Client: The target is a bacterial protein containing a cold-shock domain. Which site on it are we looking at?

Consultant: A surface formed mainly by beta strands and an adjoining loop, with a short helical stretch nearby. The structures and the changes in binding all come from computation, not from measurement.

Client: The target sequence is: MPPRAAGTVRWFDGSRGYGYIRSENGQEIFVHYTSIMGGGIQNLHEGDRVEFALEETVRGLQATQVVRLN

The starting antibody Fv, numbered sequentially along each chain, is: VH: EVQLVQSGAEVKKPGESLKISCKGSGYTFKNSAIGWVRQMPGKGLEWMGDIDLKISFITYSEKFKVQVTISADKSISTAYLQWSSLKASDTAMYYCARLPLIIRNNKSEYKTYWGQGTLVTVSS VL: DIVMTQTPLSLSVTPGQPASISCRSSQSLLDSSGNSYLHWYLQKPGQSPQLLIYKVSNRASGVPDRFSGSGSGTDFTLKISRVEAEDVGVYYCSQINFFSTTFGQGTKVEIK

Backbone model:
């Protein structure tokens, strides 16, 4: 199973549906709204604490299975 | 074996519509990203856009954003590039390419797979 | 958009001699995680492009060790330690992020 990471939402553009998470070790990680678990509330806000699976793609690091902790 | 097979060459007139296809096999299509690249005769490679099927995210080059539509049908593992009204300047080779999805627990290497190309000729 | 500039645009090499291709980006490709998604492709005559080097310096599967990549920030280099006849074609550098992909103009490598 891929390890889970934790971080804080750096910014999220709710109208475009994507943003970035800053992980606890300082990495910047892309997040798309479809990767946020919990259904109908698919937004994140700056400062939200999150847990996620980390995935590297040719375009960069991507967060999947994102769960808001707060 | 991973393969991307593109639809055949097209000869069209200006103003006609066109939809070309890129069918993937040998991998899980919905976990991939498919990009489209134009190569005009005697010229270099130009990225047109891509579709990330895992997160349902389409990105267009600003140059091509209003000129083409990128789409996919996951049920038949096929990506599409579409023009509503072709111009003579659209004459080019068009490649699709699968970008790898690298999973950290999987020791798969970066690999890209390219279709064989679709030659589109637009002339009066 | 990030502009990728390759030099030279054309290169004639005696078999067995080294070759070097430069790629410069209009802005730094270094992200906050220490990665640069800078890749090199080869398009052999009549063929689709193929990946040679990914993330600056990593050889793709099946690529001979005579190919190497280096660089950081805005300046990147592809080197072929000893050019062989099968290495002819056009070499492209490329940058990729979540918002865009851009290619250099290409460097045509020929055997003289």
């Amino acid at each position: 199973m891929p390890p889970r990471a934790a971080g804080t939402v750096r910014w999220f553009d709710g109208s475009r549906g994507y943003g970035y998470i800053r992980s606890e070790n300082g990495q910047e990680i892309f997040v798309h709204y479809t990767s946020i678990m919990g259904g109908g509330i698919q937004n994140l806000h700056e400062g939200d604490r999150v847990e996620f699976a980390l995935e590297e793609t040719v375009r960069g690091l991507q967060a999947t299975q994102v769960v808001r902790l707060n | 074996e991973v393969q991307l097979v593109q639809s055949g060459a097209e000869v069209k007139k200006p103003g006609e519509s066109l939809k070309i296809s890129c069918k993937g096999s040998g991998y899980t299509f919905k976990n991939s990203a498919i990009g489209w690249v134009r190569q005009m005769p005697g010229k270099g490679l130009e990225w047109m856009g891509d579709i990330d099927l895992k997160i349902s995210f389409i990105t267009y080059s600003e140059k091509f954003k209003v000129q083409v539509t990128i789409s996919a049908d996951k049920s038949i593992s096929t990506a599409y590039l579409q023009w509503s009204s072709l111009k003579a300047s659209d004459t080019a080779m068009y490649y699709c390419a699968r970008l790898p999805l690298i999973i950290r627990n999987n020791k798969s290497e970066y690999k890209t797979y390219w279709g064989q190309g679709t030659l589109v000729t637009v002339s009066s | 958009d990030i502009v990728m500039t390759q030099t030279p645009l054309s290169l004639s090499v005696t078999p067995g001699q080294p070759a070097s291709i430069s790629c410069r980006s209009s802005q730094s490709l270094l992200d906050s995680s220490g990665n640069s998604y800078l890749h090199w492709y080869l398009q052999k005559p009549g063929q689709s492009p193929q990946l040679l080097i990914y993330k600056v310096s990593n050889r793709a599967s099946g690529v001979p060790d005579r190919f190497s990549g280096s660089g950081s920030g805005t300046d990147f280099t592809l080197k072929i330690s000893r050019v062989e006849a099968e290495d002819v074609g056009v070499y492209y550098c490329s940058q990729i992020n979540f918002f865009s992909t851009t290619f250099g103009q290409g460097t045509k490598v020929e055997i003289k």

What happens in the first round, with heavy D52R and light F98A?

Consultant: Predicted binding is about the same, so the starting design stays. The replacements reverse a charge in CDR-H2 and remove an aromatic ring from CDR-L3. Neither design can be placed reliably on the target, so there are no dependable contacts to compare.

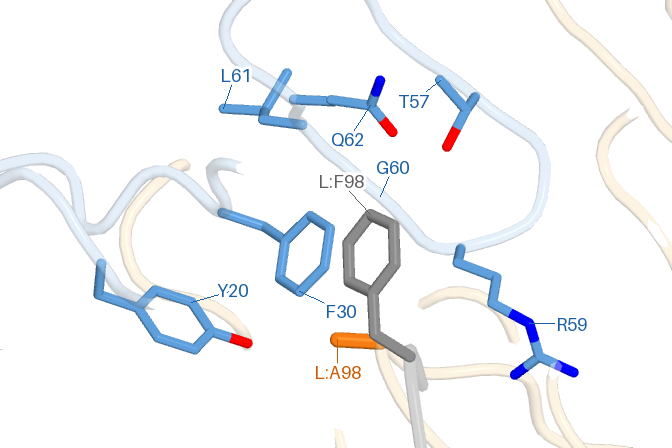
Light F98A is shown near target F30, R59 and Q62, with the old side chain gray, the new one orange and target residues blue. Only one of the repeated predictions is pictured each time, with dashes for its possible hydrogen bonds; a bond that most other predictions lack is treated as absent in the text.

Client: What about light Y37N with light N97W?

Consultant: The pair underperforms the starting design in silico and is dropped. CDR-L1 trades a ring for a small amide, while CDR-L3 trades an amide for a bulky ring. The binding geometry is uncertain before and after, which leaves the cause open.

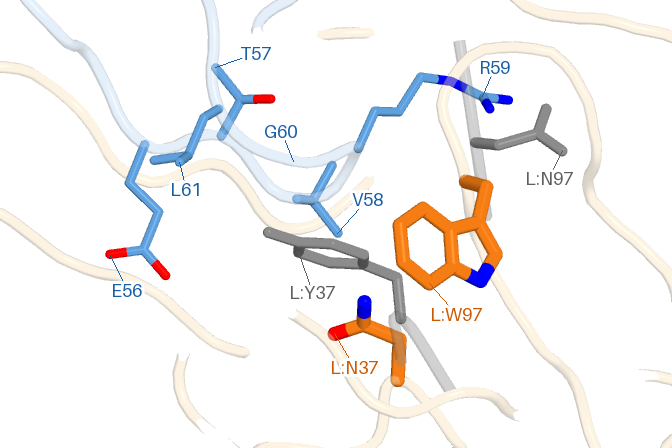
Light Y37N and N97W are shown with the target stretch from E56 to L61.

Client: And heavy R104M with heavy N105Y?

Consultant: They are roughly level with the start by the score and are not kept. CDR-H3 loses a positive charge and gains hydrophobic surface, but it still finds no convincing position on the target.

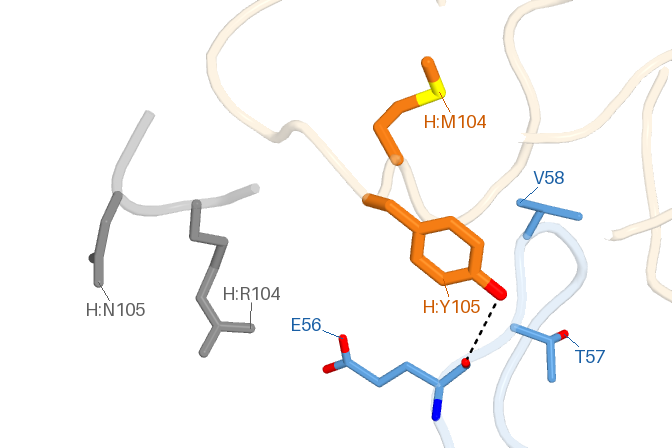
Heavy R104M and N105Y appear near target E56, T57 and V58, with the old binder laid onto the new pose.

Client: How do heavy D50N and heavy N105H fare?

Consultant: They are expected to hurt, so the start remains the best design so far. One neutralizes an acid in CDR-H2, and the other puts an imidazole in CDR-H3. Neither complex is modelled well enough to trace the loss to a contact.

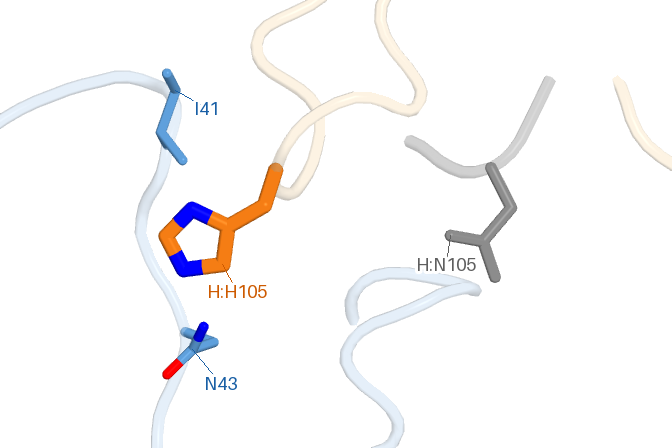
Heavy N105H appears near target I41 and N43, with the old binder superimposed on the new pose.

Client: Suppose the replacements are heavy D50G and light Y37R.

Consultant: Predicted binding is weaker than for the start, and both are discarded. Glycine removes the same acid and adds backbone freedom, while arginine brings a positive charge to CDR-L1. With the placement still unresolved, either could be responsible.

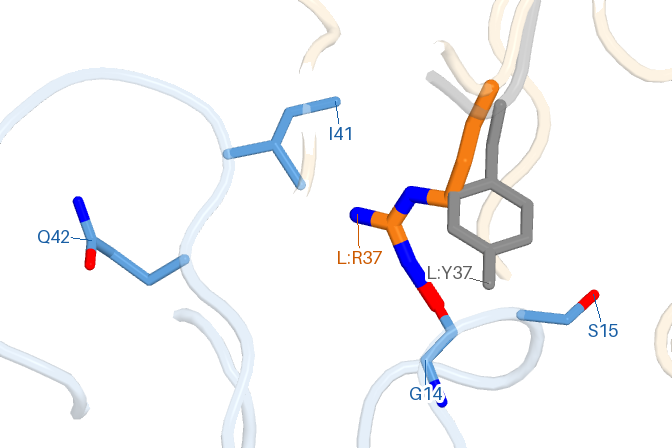
Light Y37R is drawn with target G14, S15, I41 and Q42, with the old binder laid onto the new pose.

Client: What do heavy K54Y and heavy S56Y do?

Consultant: That variant is inferior to the start by the score and is set aside. Tyrosines often serve antibody interfaces well, but adding these to CDR-H2 yields no trustworthy binding arrangement, and no contacts explain the decline.

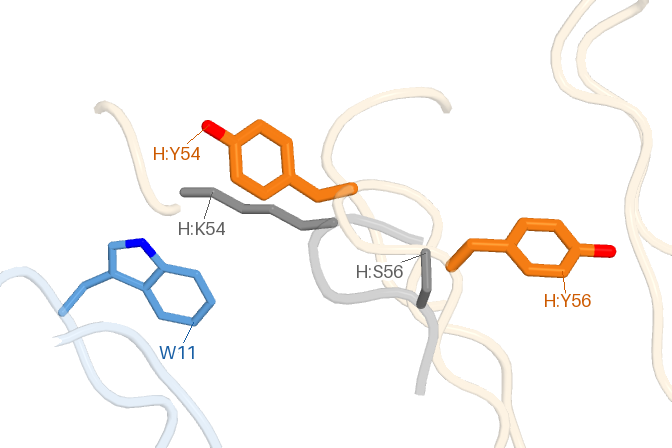
Heavy K54Y and S56Y are shown near target W11, with the old binder overlaid on the new pose.

Client: How about heavy R104Q with light S32D?

Consultant: Expected affinity hardly moves, so the starting design stands. Both replacements make the binder more negative, one in CDR-H3 and one in CDR-L1, and where it sits remains unclear.

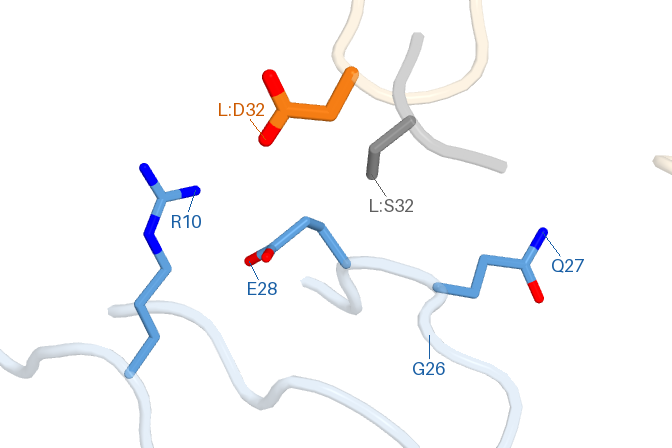
Light S32D is shown with target R10, G26, Q27 and E28.

Client: What comes of heavy S108K and light F98M?

Consultant: This pair outperforms the start in silico and becomes the best design so far. There is now a credible pose. Heavy K108 in CDR-H3 lies against target E56 and forms a salt bridge with it, which serine could not do. Light M98 in CDR-L3 nestles among target F30, R59, G60 and Q62.

Flexible methionine may fit there better than a rigid ring, while filling space that the earlier alanine could not. That is an inference, and since the replacements arrive together, neither earns the credit alone.

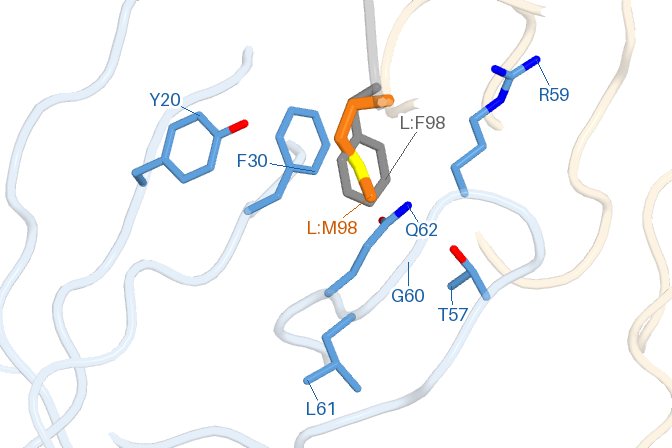
Light F98M is shown among target Y20, F30, R59, G60 and Q62.

Client: Building on that design, what about heavy Y110W and light F99M?

Consultant: They are expected to reduce affinity and are not carried forward. Beforehand, heavy Y110 hydrogen-bonds to target E56, and light F99 rests against target Y18 and F30. Afterwards, the pose is no longer reliable. Tryptophan lacks the tyrosine hydroxyl, and methionine gives up ring-to-ring packing, so either loss could plausibly matter.

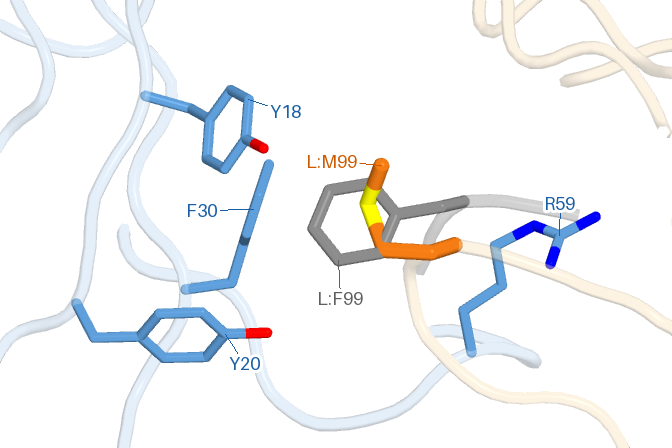
Light F99M is drawn beside target Y18, Y20, F30 and R59.

Client: And a round with heavy D50Q and heavy T59K?

Consultant: Predicted binding is far weaker than for the best design so far, which stays. In that design, heavy D50 forms a salt bridge with target R59, and heavy T59 lies against the same arginine. The variant has no dependable placement. Removing the acid while adding a lysine nearby probably makes this region unwelcoming to a positive side chain. Every tested replacement of heavy D50 belongs to a losing pair, though none is tested alone.

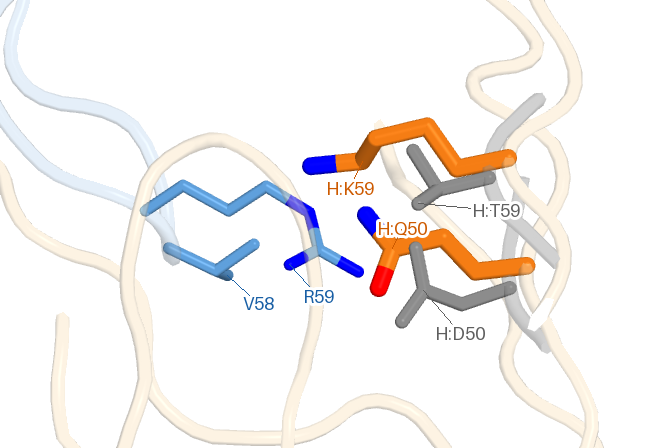
Heavy D50Q and T59K appear with target V58 and R59, with the variant laid onto the earlier design's pose.

Client: What happens with heavy P100T and light S100T?

Consultant: The result is far superior by the score and becomes the best design so far. Yet the direct contacts change little. Heavy position 100 only grazes target V58 as either proline or threonine, and light position 100 keeps its backbone hydrogen bond to target R59. Elsewhere, heavy Y110 gains packing against target V58, while heavy T59 loses its packing against target R59.

These shifts do not explain so large a gain. Replacing proline might let CDR-H3 settle differently, but the pair does not isolate that effect.

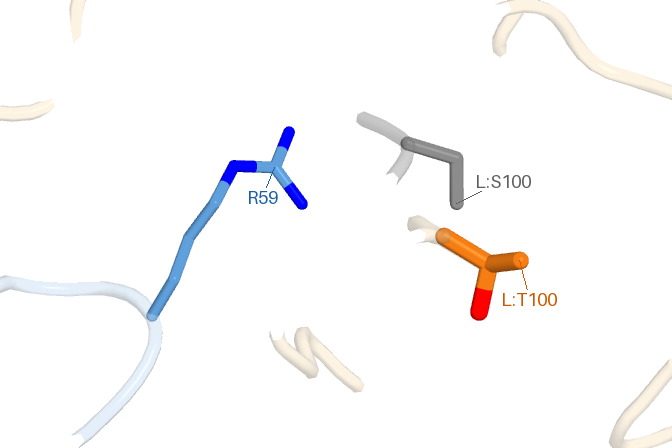
Light S100T is shown beside target R59.

Client: With those in place, how do heavy A33N and heavy Y110L fare?

Consultant: They are expected to enhance affinity, and both join the best design so far. Heavy A33 in CDR-H1 has no consistent target contact, whereas N33 reaches target V58. Heavy L110 only brushes that valine, where the tyrosine packed against it.

Heavy L101 also gains packing on target V58, and heavy T59 gains a hydrogen bond to target R59. Heavy K108 exchanges its salt bridge with target E56 for a hydrogen bond to that residue's backbone. The benefit may come from this wider rearrangement around the target loop.

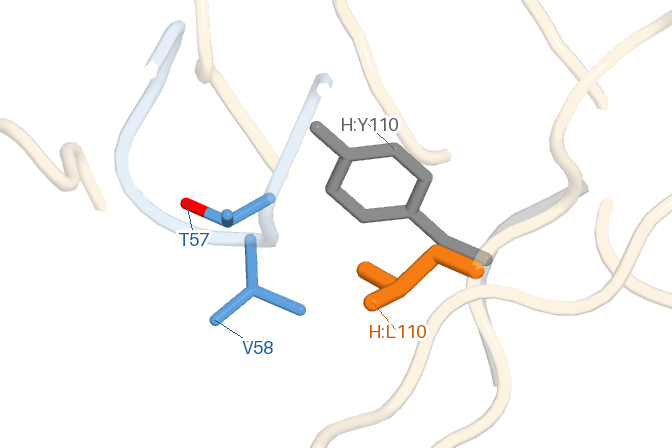
Heavy Y110L is shown near target T57 and V58.

Client: What about heavy T59S and heavy K108V?

Consultant: Predicted binding is essentially unchanged, so neither is adopted. Heavy S59 makes only glancing contact with target R59, in place of threonine's hydrogen bond. Heavy V108 rests against target E56 but loses lysine's bond to its backbone. Meanwhile, light S33 gains a hydrogen bond to target Q27. The changes may offset one another, and they suggest that a positive charge at heavy position 108 is dispensable in this design.

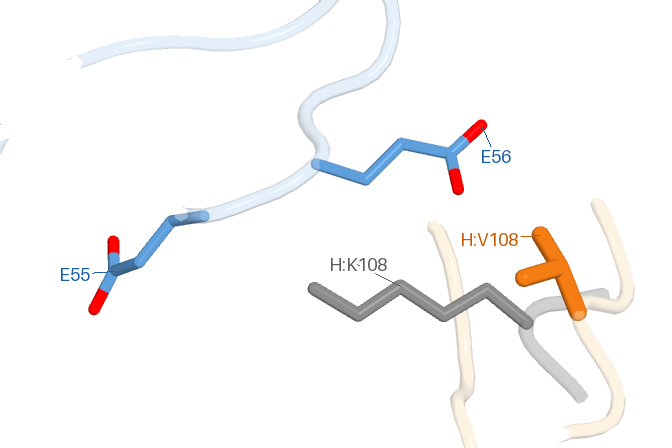
Heavy K108V is drawn with target E55 and E56.

Client: How does the design respond to heavy F57S and light I96D?

Consultant: It underperforms the best design so far in silico, and the pair is dropped. Heavy F57 lies against target Y18, F30 and H32, while serine only skims H32. Light I96 packs against target R59, but aspartate scarcely reaches target V58 and R59 and forms no salt bridge.

Light T101 gains a hydrogen bond to target R59, but heavy T59 and the backbone of light M98 lose theirs. Reduced packing is a likely cause, and an opposite charge near an arginine evidently does not guarantee pairing.

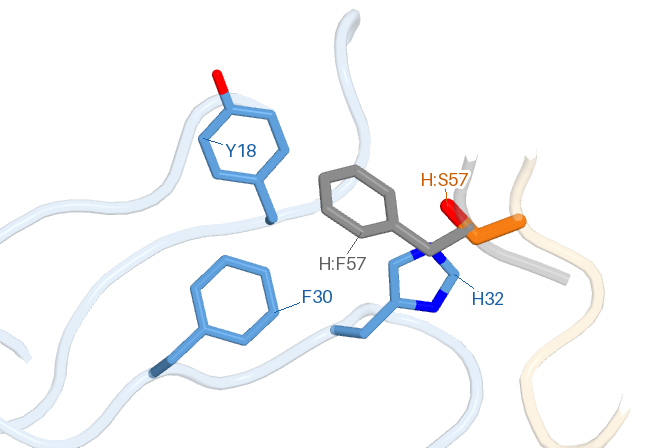
Heavy F57S is shown with target Y18, F30 and H32.

Client: And light S32I with light I96Y?

Consultant: They are expected to reduce affinity sharply, so the best design so far is retained. Light S32 sits against target Q27 and E28 and hydrogen-bonds to the E28 backbone. Isoleucine, which has no hydroxyl, keeps only the Q27 contact.

Light Y96 still packs against target R59, and heavy L110 gains packing on target V58. However, heavy T59 and light M98 lose their hydrogen bonds to target R59, and M98 also loses contact with target G60. Both variants at light position 96 lose those same bonds, hinting that isoleucine's shape suits the spot, although each has a partner replacement that could contribute.

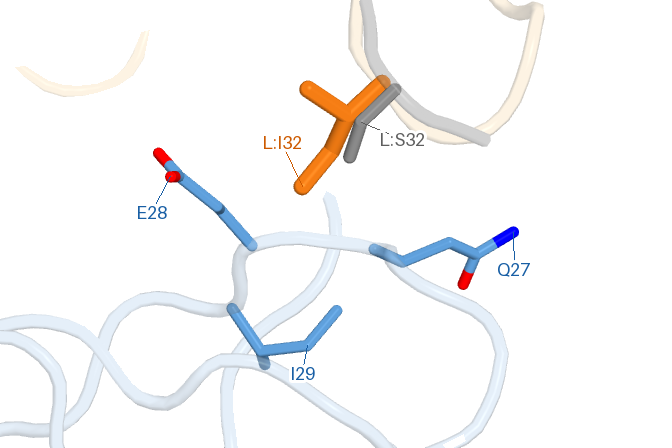
Light S32I is shown beside target Q27, E28 and I29.

Client: Which design is best overall?

Consultant: The one from round twelve, with far stronger predicted binding than the start and a confidently modelled interface. It carries heavy A33N, P100T, S108K and Y110L, plus light F98M and S100T.

Its sequence is: VH: EVQLVQSGAEVKKPGESLKISCKGSGYTFKNSNIGWVRQMPGKGLEWMGDIDLKISFITYSEKFKVQVTISADKSISTAYLQWSSLKASDTAMYYCARLTLIIRNNKKELKTYWGQGTLVTVSS VL: DIVMTQTPLSLSVTPGQPASISCRSSQSLLDSSGNSYLHWYLQKPGQSPQLLIYKVSNRASGVPDRFSGSGSGTDFTLKISRVEAEDVGVYYCSQINMFTTTFGQGTKVEIK

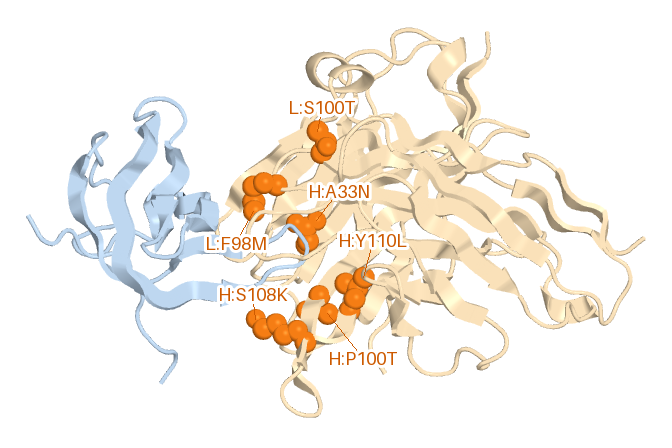
The whole final complex is shown with the target pale blue, the binder pale orange and side chains that differ from the start as orange spheres.

Client: So what does this target want from a binder?

Consultant: The predictions favor a close fit around target E56 through G60. Target R59 takes an acid at heavy D50, a hydrogen bond from heavy T59, aliphatic packing from light I96 and M98, and bonds from the CDR-L3 backbone. Heavy N33, L99 and L101 surround target V58, while light Y37, light K55 and heavy K108 offer polar partners to target E56.

They also favor aromatic rings at heavy F57 and light F99 against target Y18 and F30, and a small hydrogen-bonding residue at light S32 beside target E28. Threonines at position 100 of both chains are favored as a pair, for reasons the contacts leave unclear.

Because every replacement is tested with another, advice on single positions is tentative. Still, the predictions argue against trading acid for positive charge near target R59, stripping the rings that meet the aromatic patch, or putting bulkier residues at light positions 32 and 96 together.